An antibody Fv against a Streptomyces YlxR domain-containing protein

An arginine projects from a strand of the target, a Streptomyces YlxR domain-containing protein, and meets two acidic light-chain residues of the starting antibody Fv.

Target: MLSMRCVNCAGTVQDFRRLTDAEKTYVAGQKPKHTRLGAYYRCSREGCLRFQRLGNHKDGGSFPKPETKAPGKDSELEAKAKG

Starting Fv: VH: EVQLVESGGGLVQPGGSLRLSCAASGFTINKDQMNWVRQAPGKGLEWVGEIDTLEYRSTTHYAESVKGRFTISRDDSKNSLYLQMNSLKTEDTAVYYCARGELLQITPGGFDLAFDPWGQGTTVTVSS VL: DIVMTQTPLSLSVTPGQPASISCKSSQSLLLDDGDTALNWVLQKPGQSPQRLIYEASNRYSGVPDRFSGSGSGTDFTLKISRVEAEDVGVYYCMQDYKGATFGQGTKLEIK

Predicted structure:
């Protein structure tokens, strides 16, 4: 757990966790080849979709918003991470 | 003009309850973190609690001195913030301010993260 | 809760002279990305509080450059290089690392 200001939480200090393998796969698709994926962390605030680079809050993005229907909320993130 | 106006203060006996209101104008209250801060007579400022944006499920956090007794809520249709105070004690006597938590200005040196605006305050007196 | 301790609690300063206010936190306010969750706020007589400094050392727009903040970790200082009559009021440090906590305040008076 790391403490950083979250761009998606209006700049408030949040705990960030390491990405899961599925999340790393998603971020790899958003970043240049050979990007060091271990430098990115996800905001732990419930419902927050923010990932950002440690030490550079402008280098980040948001995971896809989960839908409330179909087989489950995590399916869309997992599918995008694998695609 | 961005403004916050508190109301609902008054005299209440120990053990009683009171609900404070904070009406916002010039901005949409659910898009910023909102705070309650109080100031006892002749004393300094004490943070009471916060409520997060609607996007982040309006999660609340409280100072230890009020946890379990005070509840912060927001009514987005009225653009208003509330502080429900229960089991009041004489040490809760204070001027209560609401304040917007964020003026988001992201710079290479950090975030512009200070309370602005503040309301004018509403006075709560807890006395026998 | 994170405890914020200010010294002195009161200052009496001749106009044009410098002032210095110290603030200590009960834990480090340094974030893992190098930012610092420490702010300074001024409450002028009869007014609501107003912002001065964020992230220990950055002035808000409209704050005169005679105000400067410094420090890191647990020890912080607000300096006023030349005090003016309009600077009277109570100065608070405030942490926003976890929730918010104010110091006791430092009352600045002109003499």
């Amino acid at each position: 757990m790391l403490s950083m200001r979250c761009v998606n939480c209006a700049g408030t200090v949040q705990d960030f966790r390491r990405l899961t393998d599925a999340e790393k796969t998603y971020v790899a698709g958003q970043k240049p080849k050979h990007t060091r994926l271990g430098a990115y962390y996800r905001c732990s605030r419930e419902g927050c979709l923010r990932f950002q680079r440690l030490g550079n809050h402008k280098d980040g993005g948001s995971f896809p918003k989960p839908e409330t229907k179909a087989p489950g909320k995590d399916s869309e993130l997992e599918a995008k991470a694998k695609g | 003009e961005v403004q916050l106006v508190e109301s609902g203060g008054g005299l209440v006996q120990p053990g009683g309850s009171l609900r404070l209101s904070c009406a916002a104008s010039g901005f949409t209250i659910n898009k910023d973190q909102m705070n309650w801060v109080r100031q006892a007579p002749g004393k300094g400022l004490e943070w009471v609690g916060e409520i997060d944006t609607l996007e982040y499920r309006s999660t609340t956090h409280y100072a230890e001195s009020v946890k379990g007794r005070f509840t912060i809520s927001r009514d987005d249709s009225k653009n208003s913030l509330y502080l429900q105070m229960n089991s009041l004690k004489t040490e809760d006597t204070a001027v209560y301010y609401c304040a917007r938590g964020e003026l988001l200005q992201i710079t290479p040196g950090g975030f512009d993260l200070a309370f602005d605006p503040w309301g004018q305050g509403t006075t709560v007196t807890v006395s026998s | 809760d994170i405890v914020m301790t200010q010294t002195p609690l009161s200052l009496s300063v001749t106009p044009g002279q410098p002032a210095s206010i110290s603030c200590k936190s009960s834990q480090s306010l340094l974030l893992d990305d190098g930012d610092t969750a420490l702010n300074w706020v001024l409450q002028k007589p009869g007014q609501s509080p107003q912002r001065l400094i964020y992230e220990a050392s950055n002035r808000y727009s409209g704050v005169p450059d005679r105000f400067s903040g410094s420090g890191s970790g647990t020890d912080f200082t607000l300096k006023i290089s030349r005090v003016e009559a309009e600077d009277v009021g109570v100065y608070y440090c405030m942490q926003d690392y976890k929730g918010a906590t104010f110091g006791q305040g430092t009352k600045l008076e002109i003499k």

That arginine is target Arg5, paired with light Glu55 and Asp96. Numbering runs sequentially along each chain. All structures and changes in binding are computed, not measured. Each mutant is built from and compared with the best design so far, the parent sequence.

1. Heavy G109T leaves the Fv about as good a predicted binder. Neither glycine nor threonine keeps a steady target contact at this CDR-H3 position, which may explain the tolerance. The parent sequence keeps glycine.

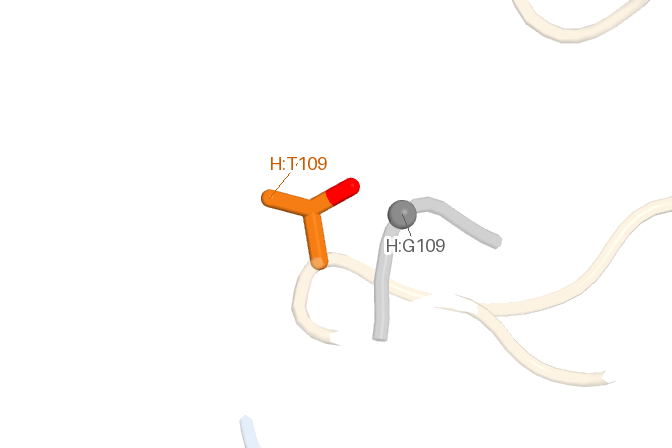
Heavy G109T, with no target residue near enough to draw; close-ups show old side chains in gray, new ones in orange and target residues in blue. The close-ups each come from a single predicted structure, whose polar contacts are dashed; the discussion ignores those that don't recur across predictions.

2. The model says light D32L weakens the interface. In CDR-L1, Asp32 rests against target Leu2 and hydrogen-bonds to the target Ser3 backbone through both backbone and side chain. Leucine cannot make the side-chain bond, a plausible cost, though the mutant's pose is uncertain. Aspartate stays.

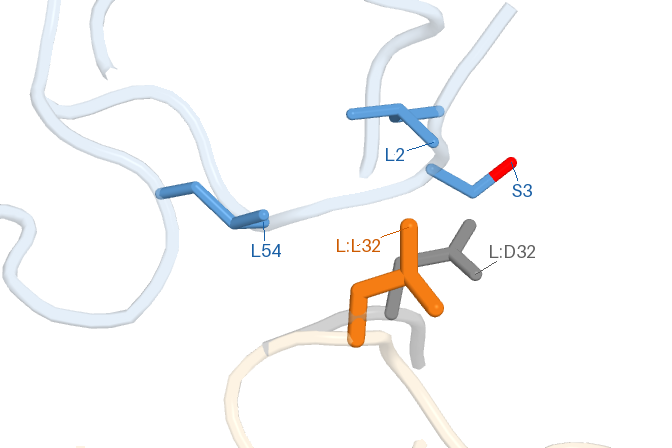
Light D32L beside target Leu2, Ser3 and Leu54.

3. Here's what light D33N does: it sharply lowers predicted affinity. Asp33 in CDR-L1 lies against target Met4, and the mutant cannot be placed reliably. That contact does not explain the loss; since asparagine is similar in size, the negative charge may matter. Aspartate stays.

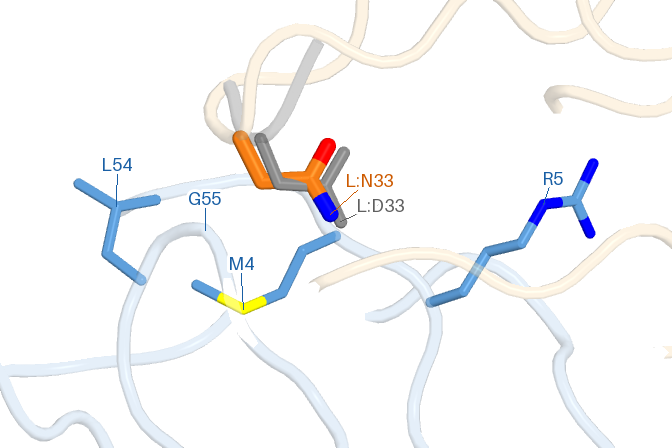
Light D33N beside target Met4, Arg5, Leu54 and Gly55.

4. Heavy Y56E with light A37Q and Y97I leaves a much weaker predicted binder. Heavy Tyr56 contacts target Asn8, Cys9 and Cys48, light Ala37 grazes target Arg5 and Val13, and light Tyr97 hydrogen-bonds to target Ser3. Both aromatic rings go, but without a dependable pose the cause is unresolved. The mutant is dropped.

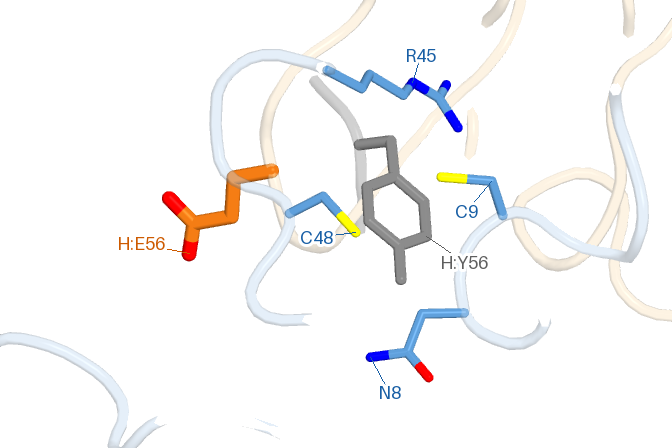
Heavy Y56E, laid onto the parent's pose, near target Asn8, Cys9, Arg45 and Cys48.

5. The model says heavy Y56Q, R57G and F111L with light D35S greatly weaken the interface. Besides replacing heavy Tyr56, they alter heavy Phe111, which sits against target Arg5, Val7, Gly11 and His57. Heavy Arg57 and light Asp35 only skim target Gly47 and Arg5, respectively. No clear pose emerges to single out a mutation, and none is kept.

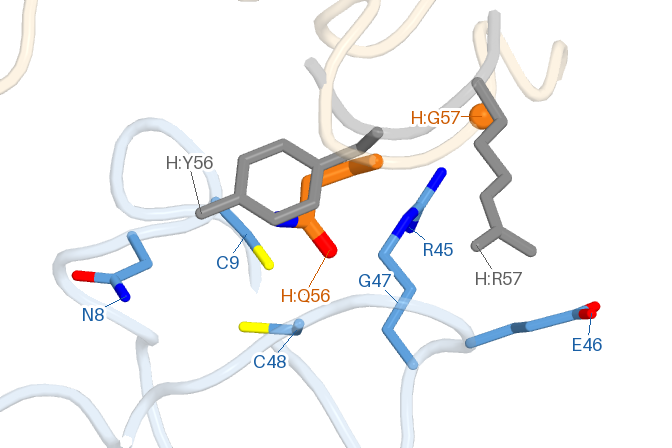
Heavy Y56Q and R57G near target Asn8, Cys9 and Arg45 through Cys48.

6. Heavy F111Y lowers predicted affinity. It adds only a hydroxyl to the CDR-H3 ring lodged among target Arg5, Val7, Gly11 and His57. The new pose is uncertain, but this niche may disfavor extra length or polarity. Phenylalanine stays.

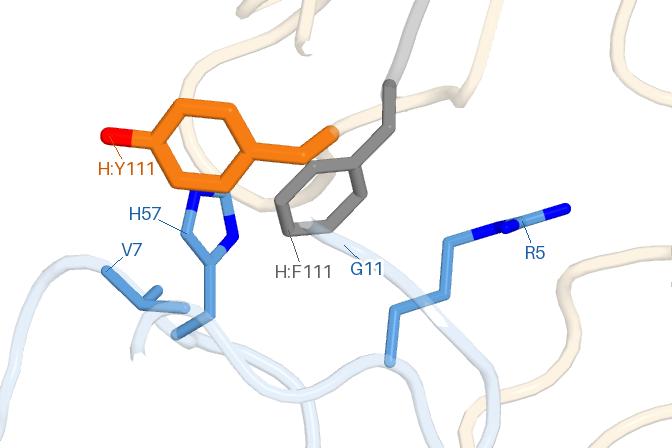
Heavy F111Y among target Arg5, Val7, Gly11 and His57.

7. Light D96W leaves a far weaker predicted binder. Asp96 in CDR-L3 forms a salt bridge with target Arg5, which bulky, neutral tryptophan cannot replace. Lost charge, crowding or both could be responsible, as the mutant has no reliable placement. Aspartate stays.

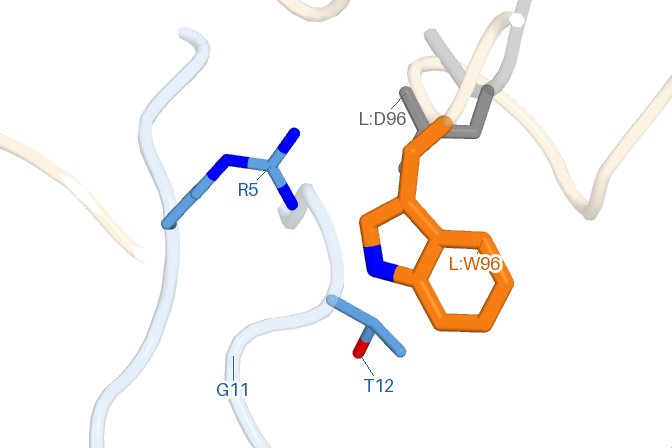
Light D96W beside target Arg5, Gly11 and Thr12.

8. The model says heavy D52A, R57G and F111L greatly strengthen the interface. In CDR-H2, Ala52 gives up a salt bridge to target Arg45, which gains a hydrogen bond from heavy Thr59, and heavy Gly57 has no steady contact. Heavy Leu111 retains phenylalanine's neighbors and adds a backbone hydrogen bond to target Arg5. R57G and F111L also occur in mutant 5, so context evidently matters. All three enter the parent sequence.

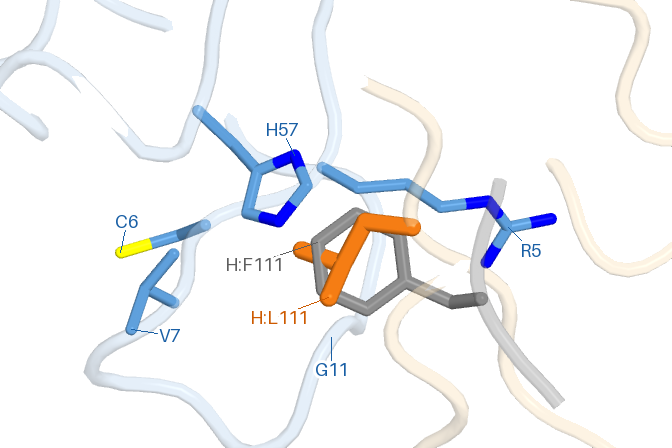
Heavy F111L among target Arg5, Cys6, Val7, Gly11 and His57.

9. Heavy Y56A leaves a roughly equal predicted binder. Tyrosine's hydrogen bond and packing with target Asn8 give way to an alanine contact with target Cys9, suggesting that this CDR-H2 ring is dispensable here. The parent sequence is unchanged.

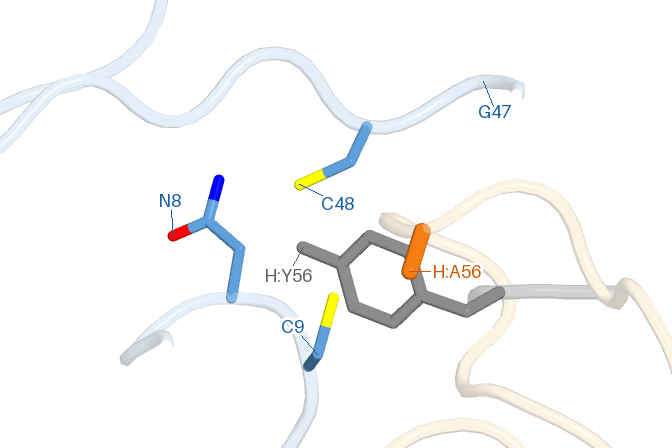
Heavy Y56A beside target Asn8, Cys9, Gly47 and Cys48.

10. Heavy T107D, G110L and D112Q with light Y97Q leave a much weaker predicted binder. They put two hydrogen bonds at risk: the heavy Gly110 backbone to target His57, and light Tyr97 to target Ser3. Heavy Thr107 and Asp112 merely brush target Lys58 and Arg5, respectively. The new pose is too uncertain to show what breaks, and the mutant is dropped.

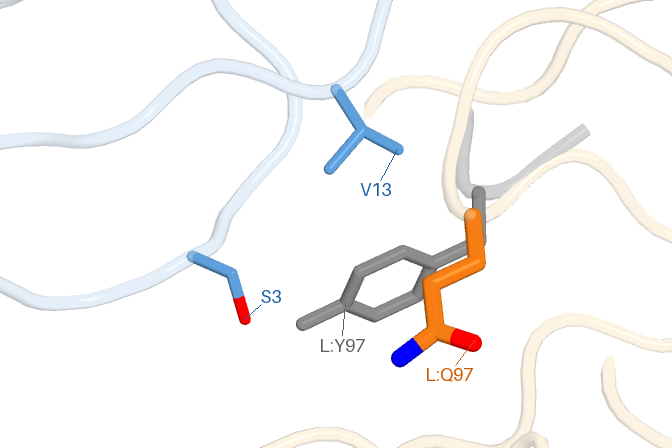
Light Y97Q, laid onto the parent's pose, near target Ser3 and Val13.

11. The model says heavy L103R, L111I and D112Y with light D32E greatly weaken the interface. Heavy Ile111 keeps target Val7 and His57 but loses Arg5 and Gly11, perhaps because it branches nearer the backbone. Light Glu32 retains only the backbone-to-backbone hydrogen bond with target Ser3, and light Asp33 loses target Met4. Heavy Arg103 still meets target Ala10, while heavy Tyr112 grazes target Arg5. Either weakened patch could contribute, and nothing is kept.

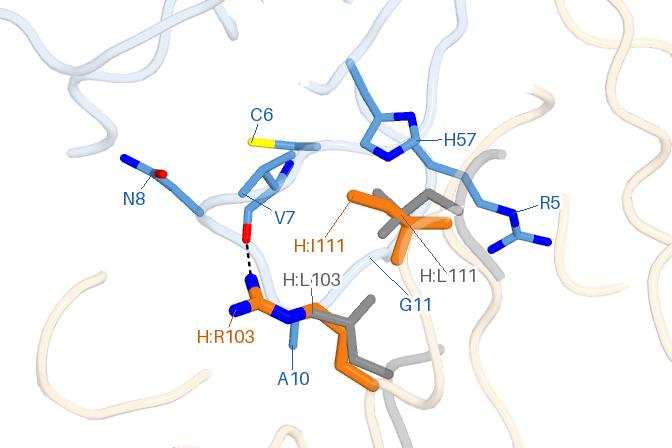
Heavy L111I and L103R near target Arg5, Val7, Ala10, Gly11 and His57.

12. Here's what heavy Q33F does: it raises predicted affinity. In CDR-H1, glutamine hardly reaches target Thr12, whereas phenylalanine lies against target Cys9, Ala10, Thr12 and Arg45, apparently filling unused space. Heavy Thr59 adds a backbone hydrogen bond to target Arg45, although light Asp32 loses some bonding to target Ser3. Phe33 joins the parent sequence.

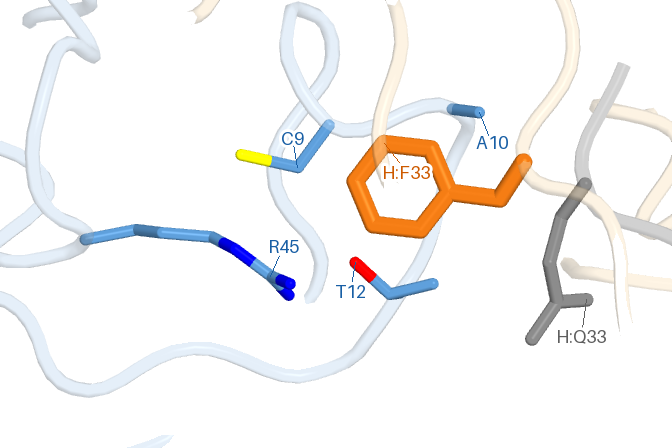
Heavy Q33F beside target Cys9, Ala10, Thr12 and Arg45.

13. Heavy L103E and L113S with light Y97W leave a far weaker predicted binder. Heavy Glu103 and Ser113 lose the leucines' packing against target Ala10 and Thr12, respectively. Light Trp97 contacts target Ser3 and Val13 but lacks tyrosine's hydrogen bond, and heavy Gly109 loses its bond to target His57. New contacts from heavy Tyr56, Leu104 and Ile106 apparently do not compensate. The parent sequence stands.

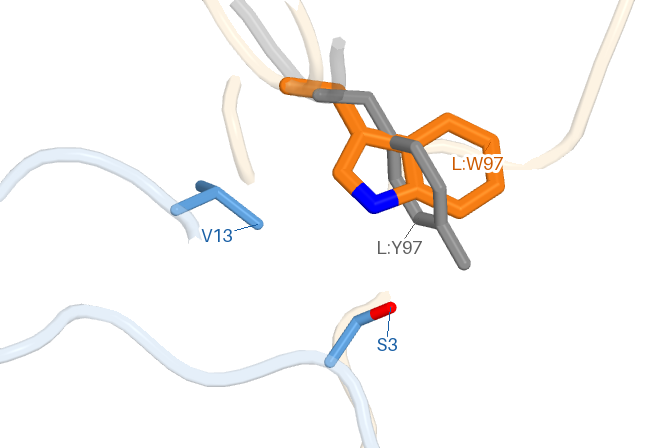
Light Y97W beside target Ser3 and Val13.

14. The model says heavy G110Q leaves the interface about as strong. Both residues only skim target His57, so the added CDR-H3 side chain seems to contribute little. Glycine stays.

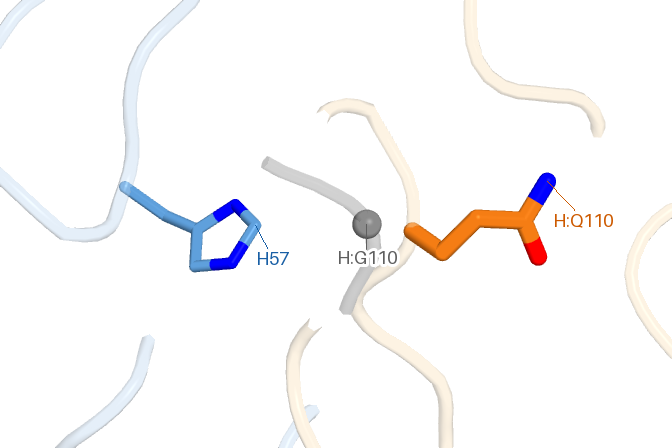
Heavy G110Q beside target His57.

15. Heavy F33L and L103W with light L31H and T36N sharply lower predicted affinity. Several nonpolar contacts are altered together: heavy Phe33 between target Cys9 and Arg45, heavy Leu103 on target Ala10, and light Leu31 on target Ser3 and Val13. Light Thr36 has no lasting contact. With no trustworthy pose, the cause stays open, and the mutant is dropped.

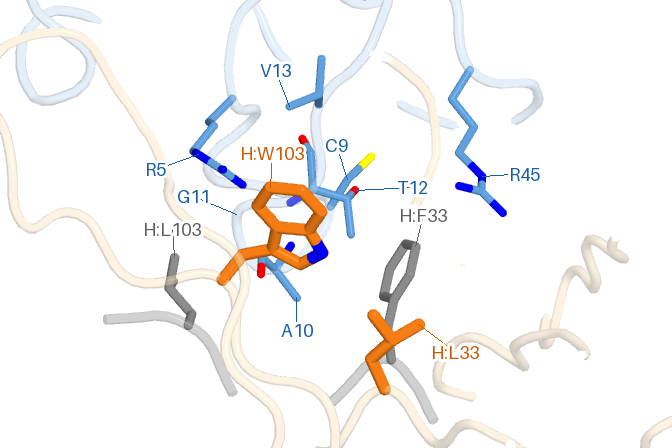
Heavy F33L and L103W, laid onto the parent's pose, near target Cys9, Ala10, Thr12 and Arg45.

16. Heavy Y56V, Q105E, D112Y and L113S leave a stronger predicted binder. Heavy Val56 loses a hydrogen bond to target Asn8 but fits against Asn8, Cys9 and Cys48. In CDR-H3, Glu105 has no steady contact, Tyr112 forfeits a salt bridge to target Arg5, and Ser113 meets target Gly11 as well as Thr12. Heavy framework His61 gains contact with target Arg45. The new packing may outweigh the polar losses, though no mutation is isolated. All four enter the parent sequence.

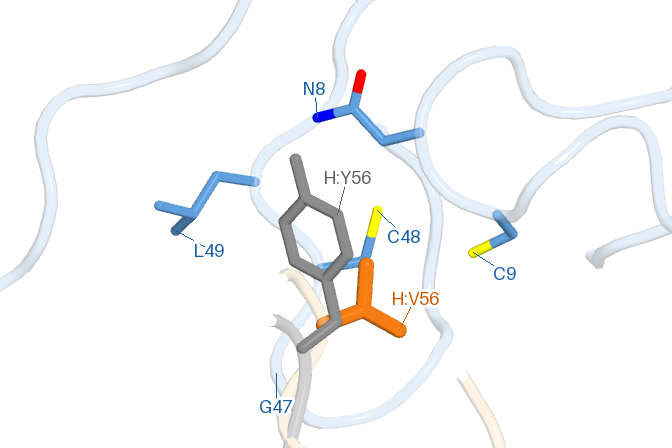
Heavy Y56V beside target Asn8, Cys9, Gly47 and Cys48.

17. The model says heavy A52V and L111F with light L31I and D32L greatly weaken the interface. Heavy Val52 presses against target Arg45, possibly displacing heavy Thr59, whose hydrogen bonds to it vanish. Light Leu32 loses the side-chain bond to target Ser3, and light Ile31 trades target Ser3 for Arg5. Gains such as heavy Phe111 reaching target Cys6 seem insufficient. The parent sequence stands.

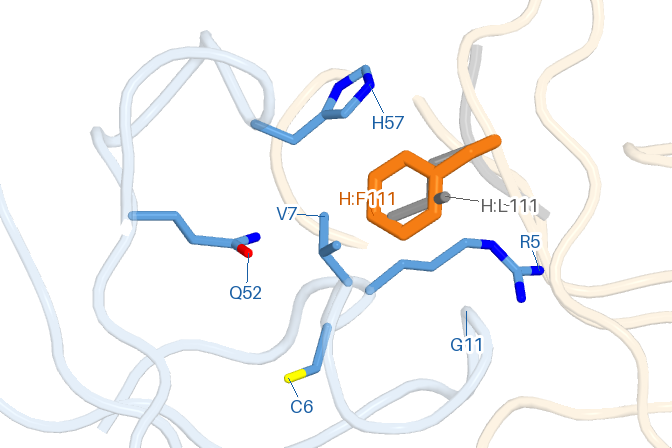
Heavy L111F among target Arg5, Cys6, Val7, Gly11 and His57.

18. Here's what heavy F33L and G109I with light L31Y do: they sharply lower predicted affinity. They remove the heavy Phe33 ring from target Cys9, Thr12 and Arg45, add bulk where the heavy Gly109 backbone bonds to target His57, and enlarge light Leu31 beside target Ser3 and Val13. The uncertain pose cannot separate these effects, and none is kept.

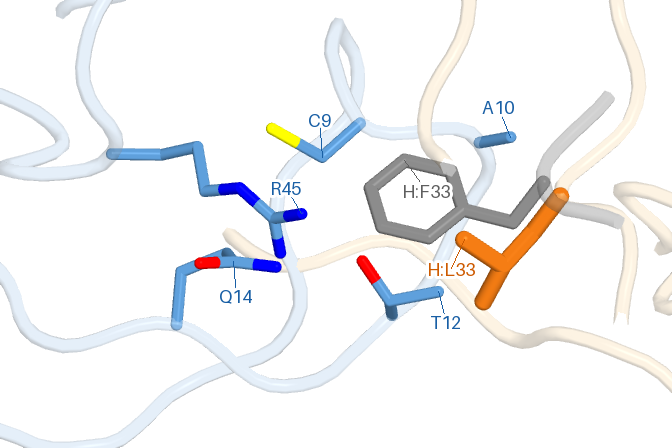
Heavy F33L, laid onto the parent's pose, near target Cys9, Ala10, Thr12 and Arg45.

The best design is mutant 16, predicted to bind far better than the start, with a confidently modelled interface. It carries heavy Q33F, D52A, Y56V, R57G, Q105E, F111L, D112Y and L113S, and the original light chain.

Final Fv: VH: EVQLVESGGGLVQPGGSLRLSCAASGFTINKDFMNWVRQAPGKGLEWVGEIATLEVGSTTHYAESVKGRFTISRDDSKNSLYLQMNSLKTEDTAVYYCARGELLEITPGGLYSAFDPWGQGTTVTVSS VL: DIVMTQTPLSLSVTPGQPASISCKSSQSLLLDDGDTALNWVLQKPGQSPQRLIYEASNRYSGVPDRFSGSGSGTDFTLKISRVEAEDVGVYYCMQDYKGATFGQGTKLEIK

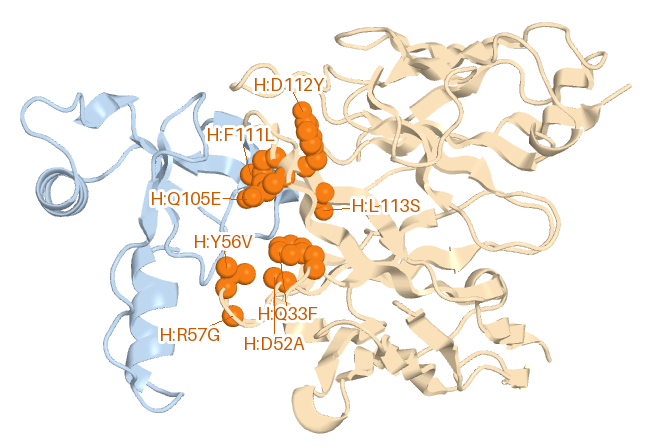
The final complex, with the target pale blue, the Fv pale orange and side chains that differ from the start as orange spheres.

The predictions favor an acidic light-chain surface along the target's first strand: Asp32 bonding to target Ser3, Asp33 against target Met4, and Glu55 and Asp96 pairing with target Arg5. On the heavy chain they favor nonpolar packing, most clearly phenylalanine at 33. Combined mutations also support leucine at heavy 111, against target Arg5, Val7, Gly11 and His57, and alanine at heavy 52, with heavy Glu50, Thr59 and His61 holding target Arg45. Heavy 56 accepts a small nonpolar side chain.

The predictions disfavor neutral replacements for light Asp32, Asp33 or Asp96, and tyrosine at heavy 111. Light Leu31, light Tyr97 and heavy Leu103 also look worth preserving, although the mutants that alter them all carry other mutations.